Our target is a CARD domain-containing protein from Bilateria, and we may be looking at just one domain of it. The site is a helical face with an exposed hydrophobic patch, edged by polar and charged side chains. The binder is a nanobody.

The target sequence: MDEKHKELLELHRSKFVRAIDVDRIYSILKSADVLSDDDISTINSQTSKTAKVEKLLDILPSKGMLAFQNLCHALETTYPHLLTLMFLGGNHKNATVATLTI

The starting nanobody: QVQLQESGGGLVQAGGSLRLSCAASEHTDSMLLLGWFRQAPGKEREFVAAITGKGDPTYYADSVKGRFTISRDNAKRTQYLQMSSLKPEDTAVYYCAAVPRRSVYSGTEYDVYWGQGTQVTVSS

Predicted starting complex, target first:
């Protein structure tokens, strides 16, 4: 996974943990070969909904260069407000960069 | 670099309506996300609404749900925020935003673009 994409996931980790039900995104991530059956078994062995998301977020950075785009594809249809939060909002109280012109 | 420019802000009475526009230098289908945020004096910038670049699904903050509608027109390279049943609490600077779809493919392609903002003032 690209370093910038890892940073975005870490910045918003607590919001993902609170919001995501992993069962809603497994089919997309498995069909894209991001998660194996063994990965899904490992995540499902966690005892709470939030612990399952924590394990998912621990695993994803090691799942190659396509992991982030496939996560975003899954979120687009299931938790699209998390895409908005990750790219446009979250903890950025100061708006990003005004365009400077000369 | 994507250029964004808001228009349609102004002064309106409570219960009134406004439509904000955000013109972009690229087609909306090339975007992952389009959105509106707002910031009142002394407050944090807050999420208002978002739409995917392809036109669905849409997402709203609870405070505007049922009153505001986000849309886009790919051919005109424009996103819109239709605001209805406006309240004094809606008074803020409204910012449009866009995230190119390329941002998900590589961290070196990561970009977020913001407009300069348009003032909306709702009088009681």

All structures and binding effects here are computed rather than measured, and could be mistaken. Numbering runs sequentially along each chain, with no antibody scheme.

At the start, the nanobody's L32, L33, F37, V99, V104, Y110 and V112 gather around target F87 and L88. Its CDR2 loop lies by target P80, and its R101 forms a salt bridge with target E76. We make every swap in the nanobody and compare each mutant with the incumbent, the best design so far.

## Mutant 1: V99Y/S103I

In CDR3, V99 rests against target F87 and L88, and S103 shares a backbone hydrogen bond with target H5. With V99Y/S103I, binding is expected to decrease. The model cannot place this mutant reliably. Tyrosine may be too bulky for the valine's space, though isoleucine could also be responsible.

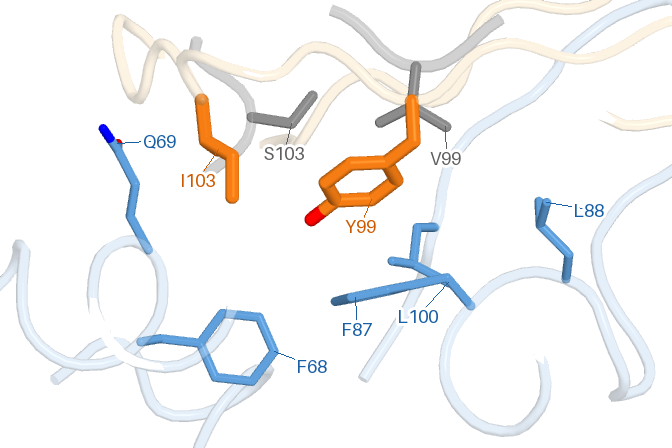
V99Y/S103I near target F68, Q69, F87 and L88, with old side chains gray, new ones orange and target residues blue. Each close-up shows one of several predicted models, with close polar atoms joined by dashes; the text follows the consensus of the predictions, so the two can differ.

## Mutant 2: Y105D/S106Y

Further along CDR3, Y105 leans on target Q69, while S106 grazes target D2 and H5. This pair seems binding-neutral in the prediction, so the incumbent stays. D105 only brushes Q69, and Y106 finds no lasting partner. New contacts, from binder E109 to target K4 and binder W114 to target A95, may offset the lost ring.

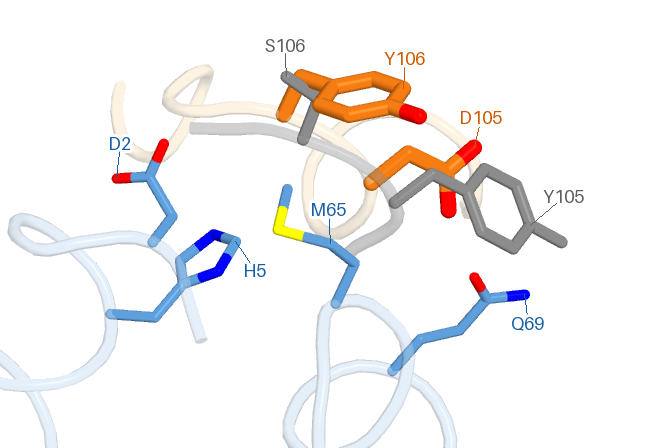
Y105D/S106Y with target D2, H5, M65 and Q69.

## Mutant 3: L33F/Y59F

L33, in CDR1, sits against target L83 and F87, and Y59, in CDR2, covers target P80. Once L33F/Y59F is in the sequence, predicted affinity is far lower. No trustworthy pose emerges. Position 59 loses only a hydroxyl, so I suspect the rigid ring at 33 crowds the hydrophobic patch.

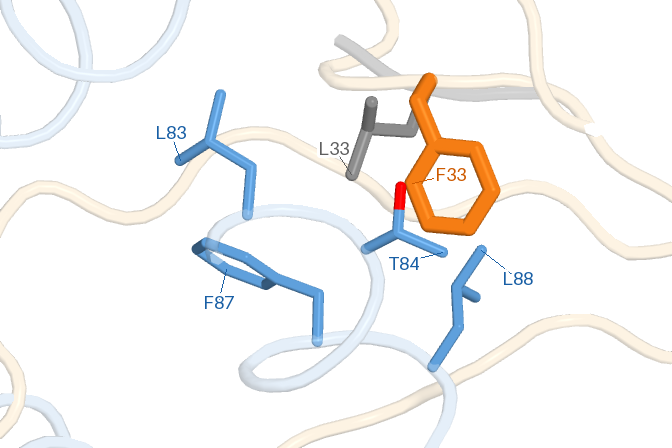
L33F laid onto the earlier pose, beside target L83, T84, F87 and L88.

## Mutant 4: A97P/Y110A

At the base of CDR3, A97 skims target L88, while Y110, later in the loop, lies against target L8 and F87. Engineered into the incumbent, these swaps loosen modelled binding. The pose becomes uncertain. Alanine removes a broad hydrophobic surface, and proline may distort the strand leading into the loop.

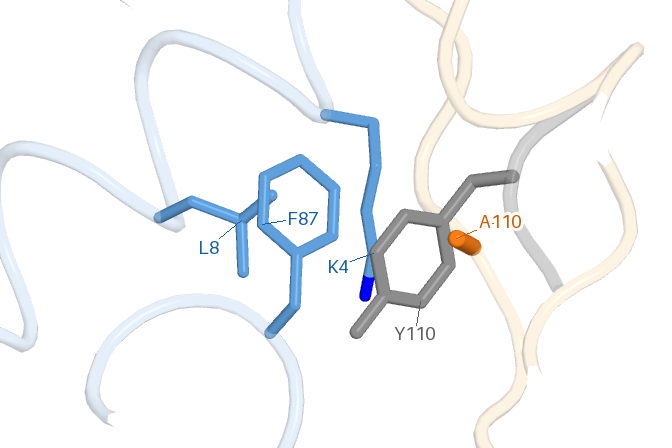
Y110A laid onto the earlier pose, with target K4, L8 and F87.

## Mutant 5: V99W/Y110Q

Both V99 and Y110 touch target F87, with V99 also reaching target L88 and Y110 target L8. The predicted effect of V99W/Y110Q is strongly detrimental. Again we have no dependable pose. Enlarging 99 while removing the ring at 110 plausibly spoils the fit around F87 from both sides.

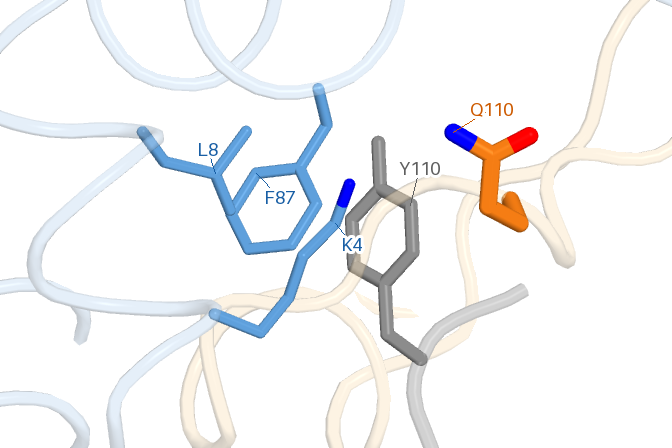
Y110Q laid onto the earlier pose, beside target K4, L8 and F87.

## Mutant 6: L33Y/S106F

L33 meets target L83 and F87, whereas S106 lightly touches target D2 and H5. With L33Y/S106F, binding is expected to fall sharply. The model settles on no convincing arrangement. Since a ring at 106 was tolerated earlier, suspicion falls on the ring at 33, though no mutant isolates it.

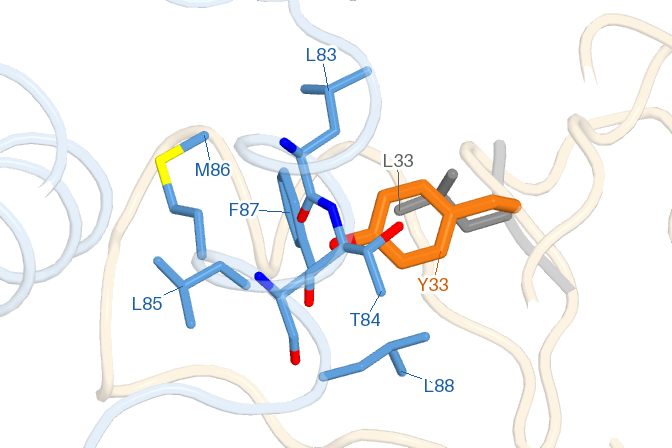
L33Y laid onto the earlier pose, among target L83, T84, F87 and L88.

## Mutant 7: D56G/Y59V

In CDR2, D56 has no regular partner, and Y59 rests on target P80. This pair seems to help predicted binding, and it becomes the incumbent. G56 is also unengaged, but V59 meets target P80 and H81. The pose shifts, and binder Y110 leaves target L8. Compact valine may let the loop sit closer, or glycine may relax its turn.

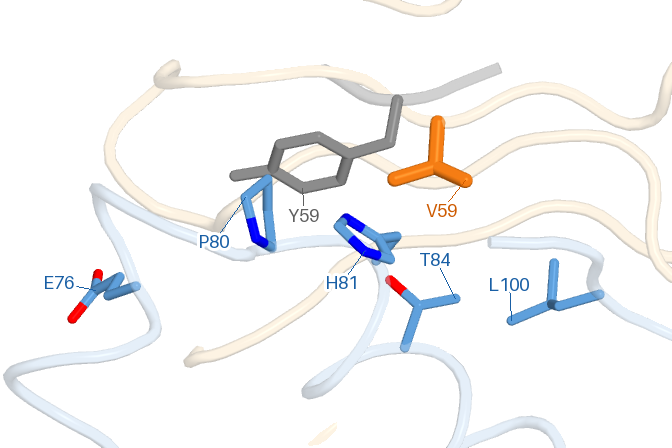
Y59V with target E76, P80, H81 and T84.

## Mutant 8: P57G/G107P

P57, in CDR2, lies against target P80, and G107, in CDR3, now just brushes target D2 and H5. With P57G/G107P in place, computed affinity is higher, and we carry both forward. In another shifted pose, G57 grazes target E76 and P80, while P107 nestles against target D2, K4 and H5. Glycine may free one loop while proline stiffens the other.

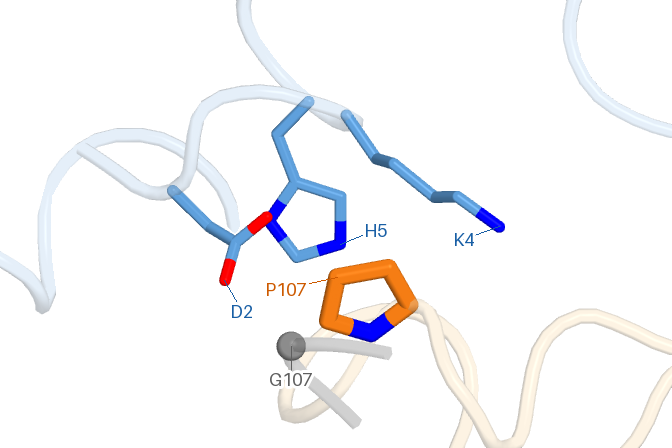
G107P by target D2, K4 and H5, with the old binder laid onto the new pose.

## Mutant 9: T52R/A97Y

T52, in CDR2, skims target E76 and P80, and A97 skims target L88. Built into the incumbent, T52R/A97Y greatly loosens predicted binding. Yet R52 forms a salt bridge with target E76 and touches T77, and Y97 hydrogen-bonds to target T84. The likely cost is the changed pose: binder L32 loses target F87, and binder L33 and F37 lose target L88. Attractive polar bonds apparently cannot repay that.

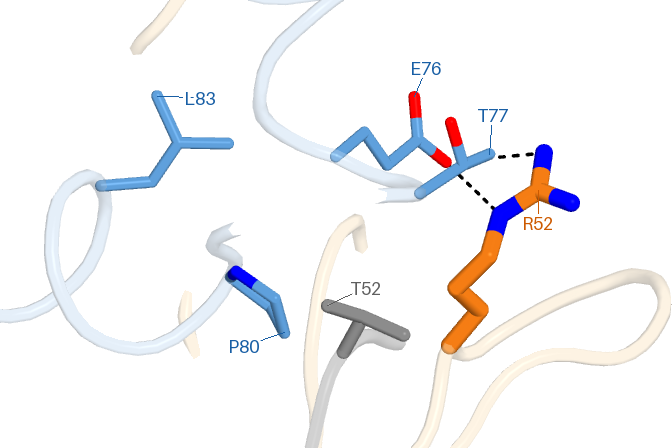
T52R with target E76, T77, P80 and L83.

## Mutant 10: V59Y/Y105T

V59 sits on target P80 and H81, and Y105 on target Q69. The computed effect of V59Y/Y105T is very unfavorable. The restored tyrosine at 59 touches target H81 and I102 but not P80, while T105 keeps Q69. Binder L32 also loses target E76, and binder P107 loses target K4. This fits a preference for valine at 59, although threonine may share the blame.

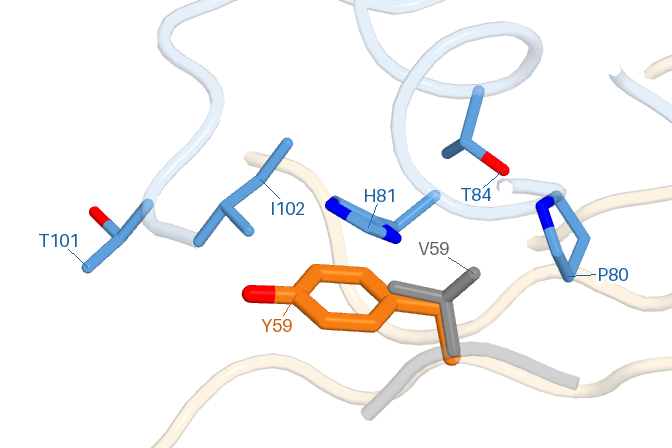
V59Y with target P80, H81, T84 and I102.

## Mutant 11: S106G/D111Y

In CDR3, S106 grazes target H5, and D111 has no consistent contact. With S106G/D111Y, binding is expected to drop steeply. G106 still grazes H5, and Y111 hardly reaches target F87. The binder shifts, gaining some contacts through CDR1 but pulling its L33, F47 and V59 off target L88, T84 and P80, respectively. A more flexible loop or the added ring could be unseating it.

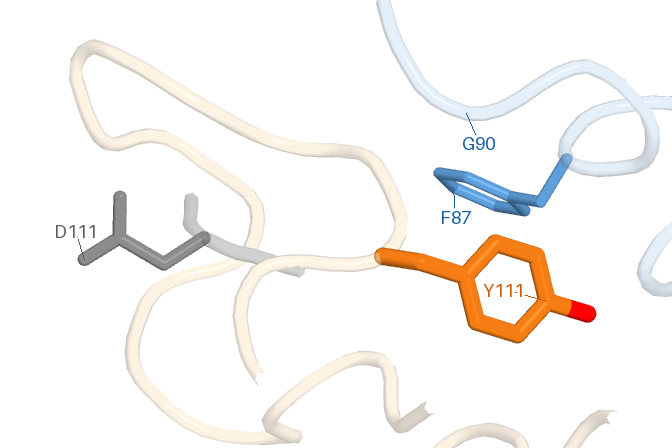
D111Y near target F87 and G90, with the old binder laid onto the new pose.

## Mutant 12: G56R/P107G

G56 brushes target E76, and P107 lies against target D2, K4 and H5. This pair looks binding-neutral in the model, and we keep the incumbent. R56 reaches target T77, G107 makes a backbone hydrogen bond with target D2, and binder Y110 gains target L8 and a hydrogen bond to target H92. The proline therefore seems replaceable, at least alongside this arginine.

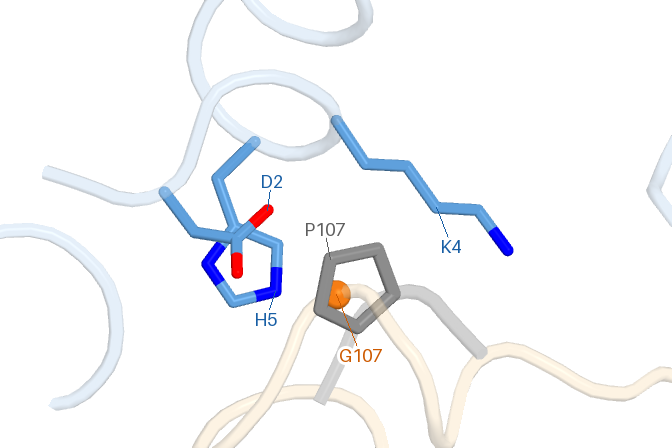
P107G with target D2, K4 and H5.

## Mutant 13: S103E/D111Q

S103 shares a backbone hydrogen bond with target H5, while D111 has no steady partner. Once S103E/D111Q is in, predicted affinity rises, giving us a new incumbent. Neither new side chain holds onto the target, and binder V104 loses target F68, Q69 and C72. However, binder L33 gains target F87, and framework E44 and R45 meet A98 and A95, respectively, in the target's C-terminal tail. The benefit looks indirect, and the contacts don't reveal how the swaps produce it.

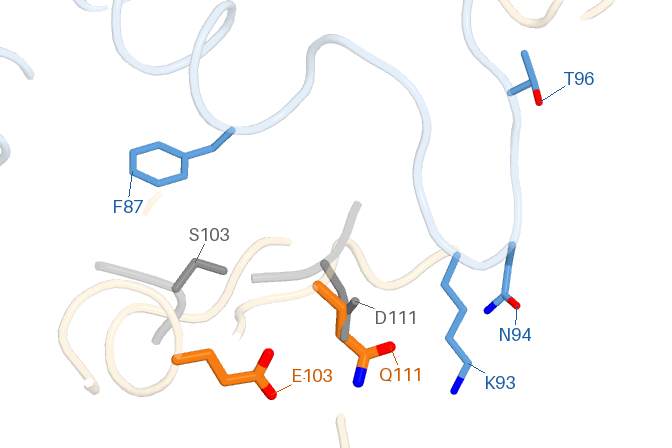
S103E/D111Q with target F87, K93, N94 and T96.

## Mutant 14: S106T/V112T

S106 skims target H5, and V112, late in CDR3, presses against target L88 and H92. Introduced into the incumbent, S106T/V112T weakens modelled binding. T106 still skims H5, while T112 hydrogen-bonds to the backbone of target F87. Binder R45 and W114 lose contacts with the tail. A hydroxyl may be a poor replacement for a methyl beside L88, though the swap at 106 could contribute.

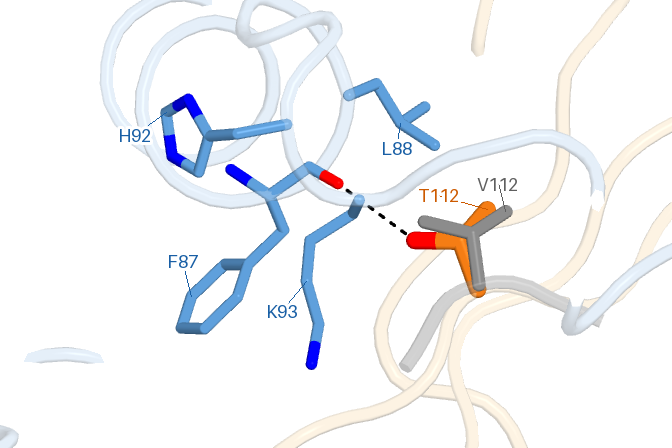
V112T with target F87, L88, H92 and K93.

## Mutant 15: T58Y/S106T

T58, in CDR2, makes a glancing contact with target P80, as S106 does with target H5. The predicted effect of T58Y/S106T is detrimental. Both replacements remain peripheral, but the pose moves, and binder F37, E44 and R45 lose tail contacts. Local contacts don't explain this. S106T is common to this mutant and the previous one, so it may itself be unhelpful.

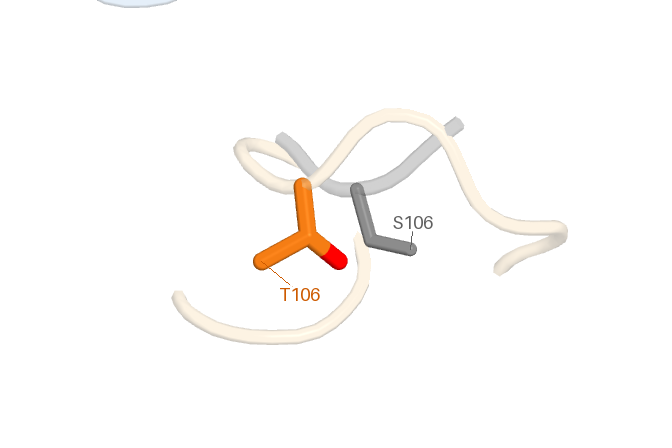
S106T, with no target residue near enough to draw.

## Mutant 16: G57N/V59L

G57 brushes target E76 and P80, and V59 fits against target P80, H81 and I102. With G57N/V59L, binding is expected to decrease greatly. N57 hydrogen-bonds to the backbone of E76 and rests on P80. L59 touches target H81 and T84 but gives up P80 and I102, and framework contacts with the tail are lost. This corner may have little room for longer side chains.

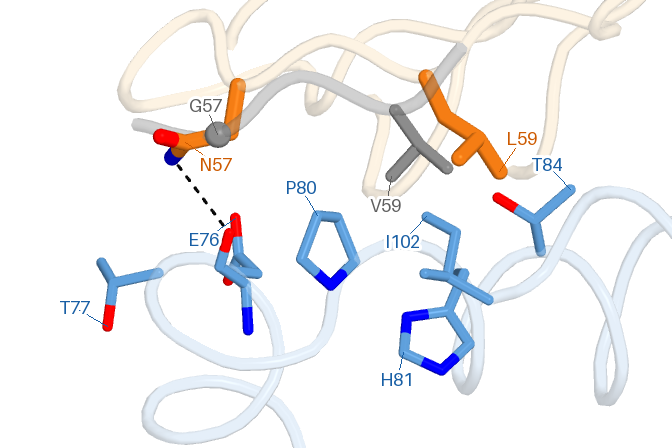
G57N/V59L among target E76, P80, H81, T84 and I102.

## Mutant 17: Y105P/T108D

In CDR3, Y105 now covers target Q69 and C72, and T108 grazes target K4. This pair seems to hurt predicted binding badly. P105 only brushes target M65, and D108 forms no lasting contact, even with K4. The pose shifts and tail contacts are lost. Proline probably reshapes the loop as well as removing the ring's broad surface.

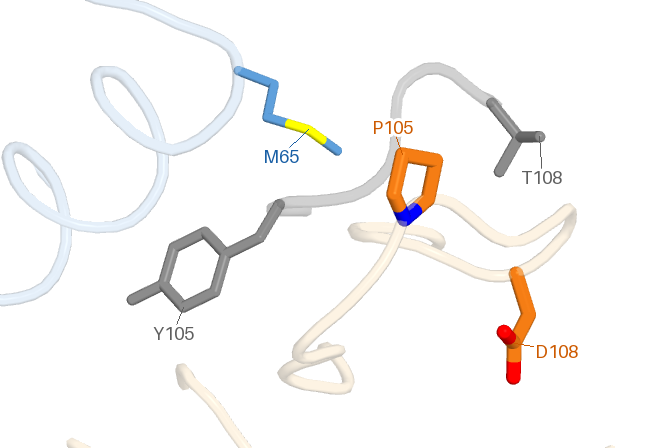
Y105P/T108D near target M65, with the old binder laid onto the new pose.

## Mutant 18: L32F/Y105I

L32, in CDR1, spans target E76, L83 and F87, while Y105 lies over target Q69 and C72. With L32F/Y105I, computed affinity is much lower. F32 meets target C72 instead, I105 just reaches target H5, and the shifted binder loses tail contacts. Both replacements are hydrophobic, so shape is the likelier problem.

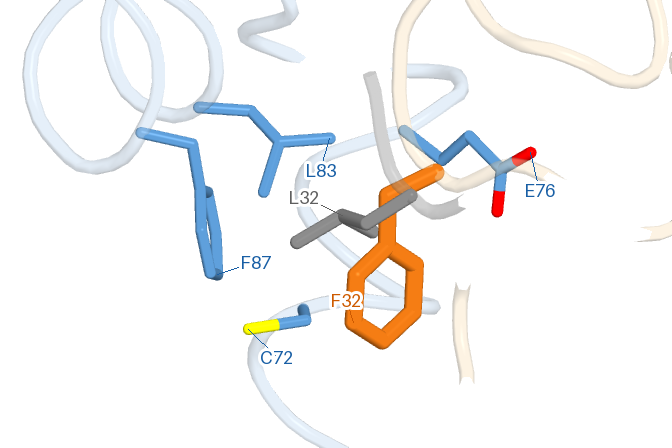
L32F with target C72, E76, L83 and F87.

## What this target wants

The best design is mutant 13, carrying D56G/P57G/Y59V/S103E/G107P/D111Q. Its predicted binding is far better than the start's, and its interface is modelled with confidence.

Its sequence: QVQLQESGGGLVQAGGSLRLSCAASEHTDSMLLLGWFRQAPGKEREFVAAITGKGGGTVYADSVKGRFTISRDNAKRTQYLQMSSLKPEDTAVYYCAAVPRREVYSPTEYQVYWGQGTQVTVSS

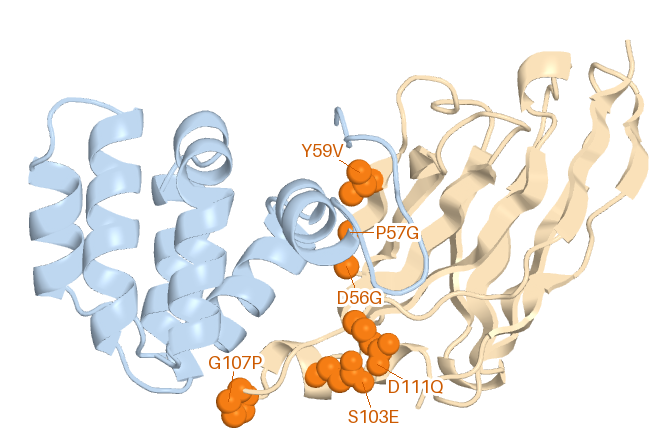
The final complex, with the target pale blue, the binder pale orange and side chains that differ from the start as orange spheres.

Because the swaps came in pairs, lessons about single positions are inferences. The predictions favor a close hydrophobic fit around target L83, F87 and L88, supplied by the binder's leucines at 32 and 33, valines at 99, 104 and 112, and rings at 37 and 110. At the edges, they favor a small residue at binder 57, valine at 59 against target P80 and H81, and R101 paired with target E76. Tyrosine at binder 105 is the safest choice over target Q69 and C72, although one pair lost it without a predicted cost.

The favored design also holds the target's tail, from N94 to I102, with framework F37, E44, R45, F47 and W114. Binder positions 56 and 107 appear more forgiving, and 103 and 111 can be polar without touching the target directly.

The predictions discourage rings at binder 32, 33 and 99, anything larger than valine at 59, and losing the ring at 110. Above all, they disfavor gaining a hydrogen bond or salt bridge at the expense of the hydrophobic patch or the tail.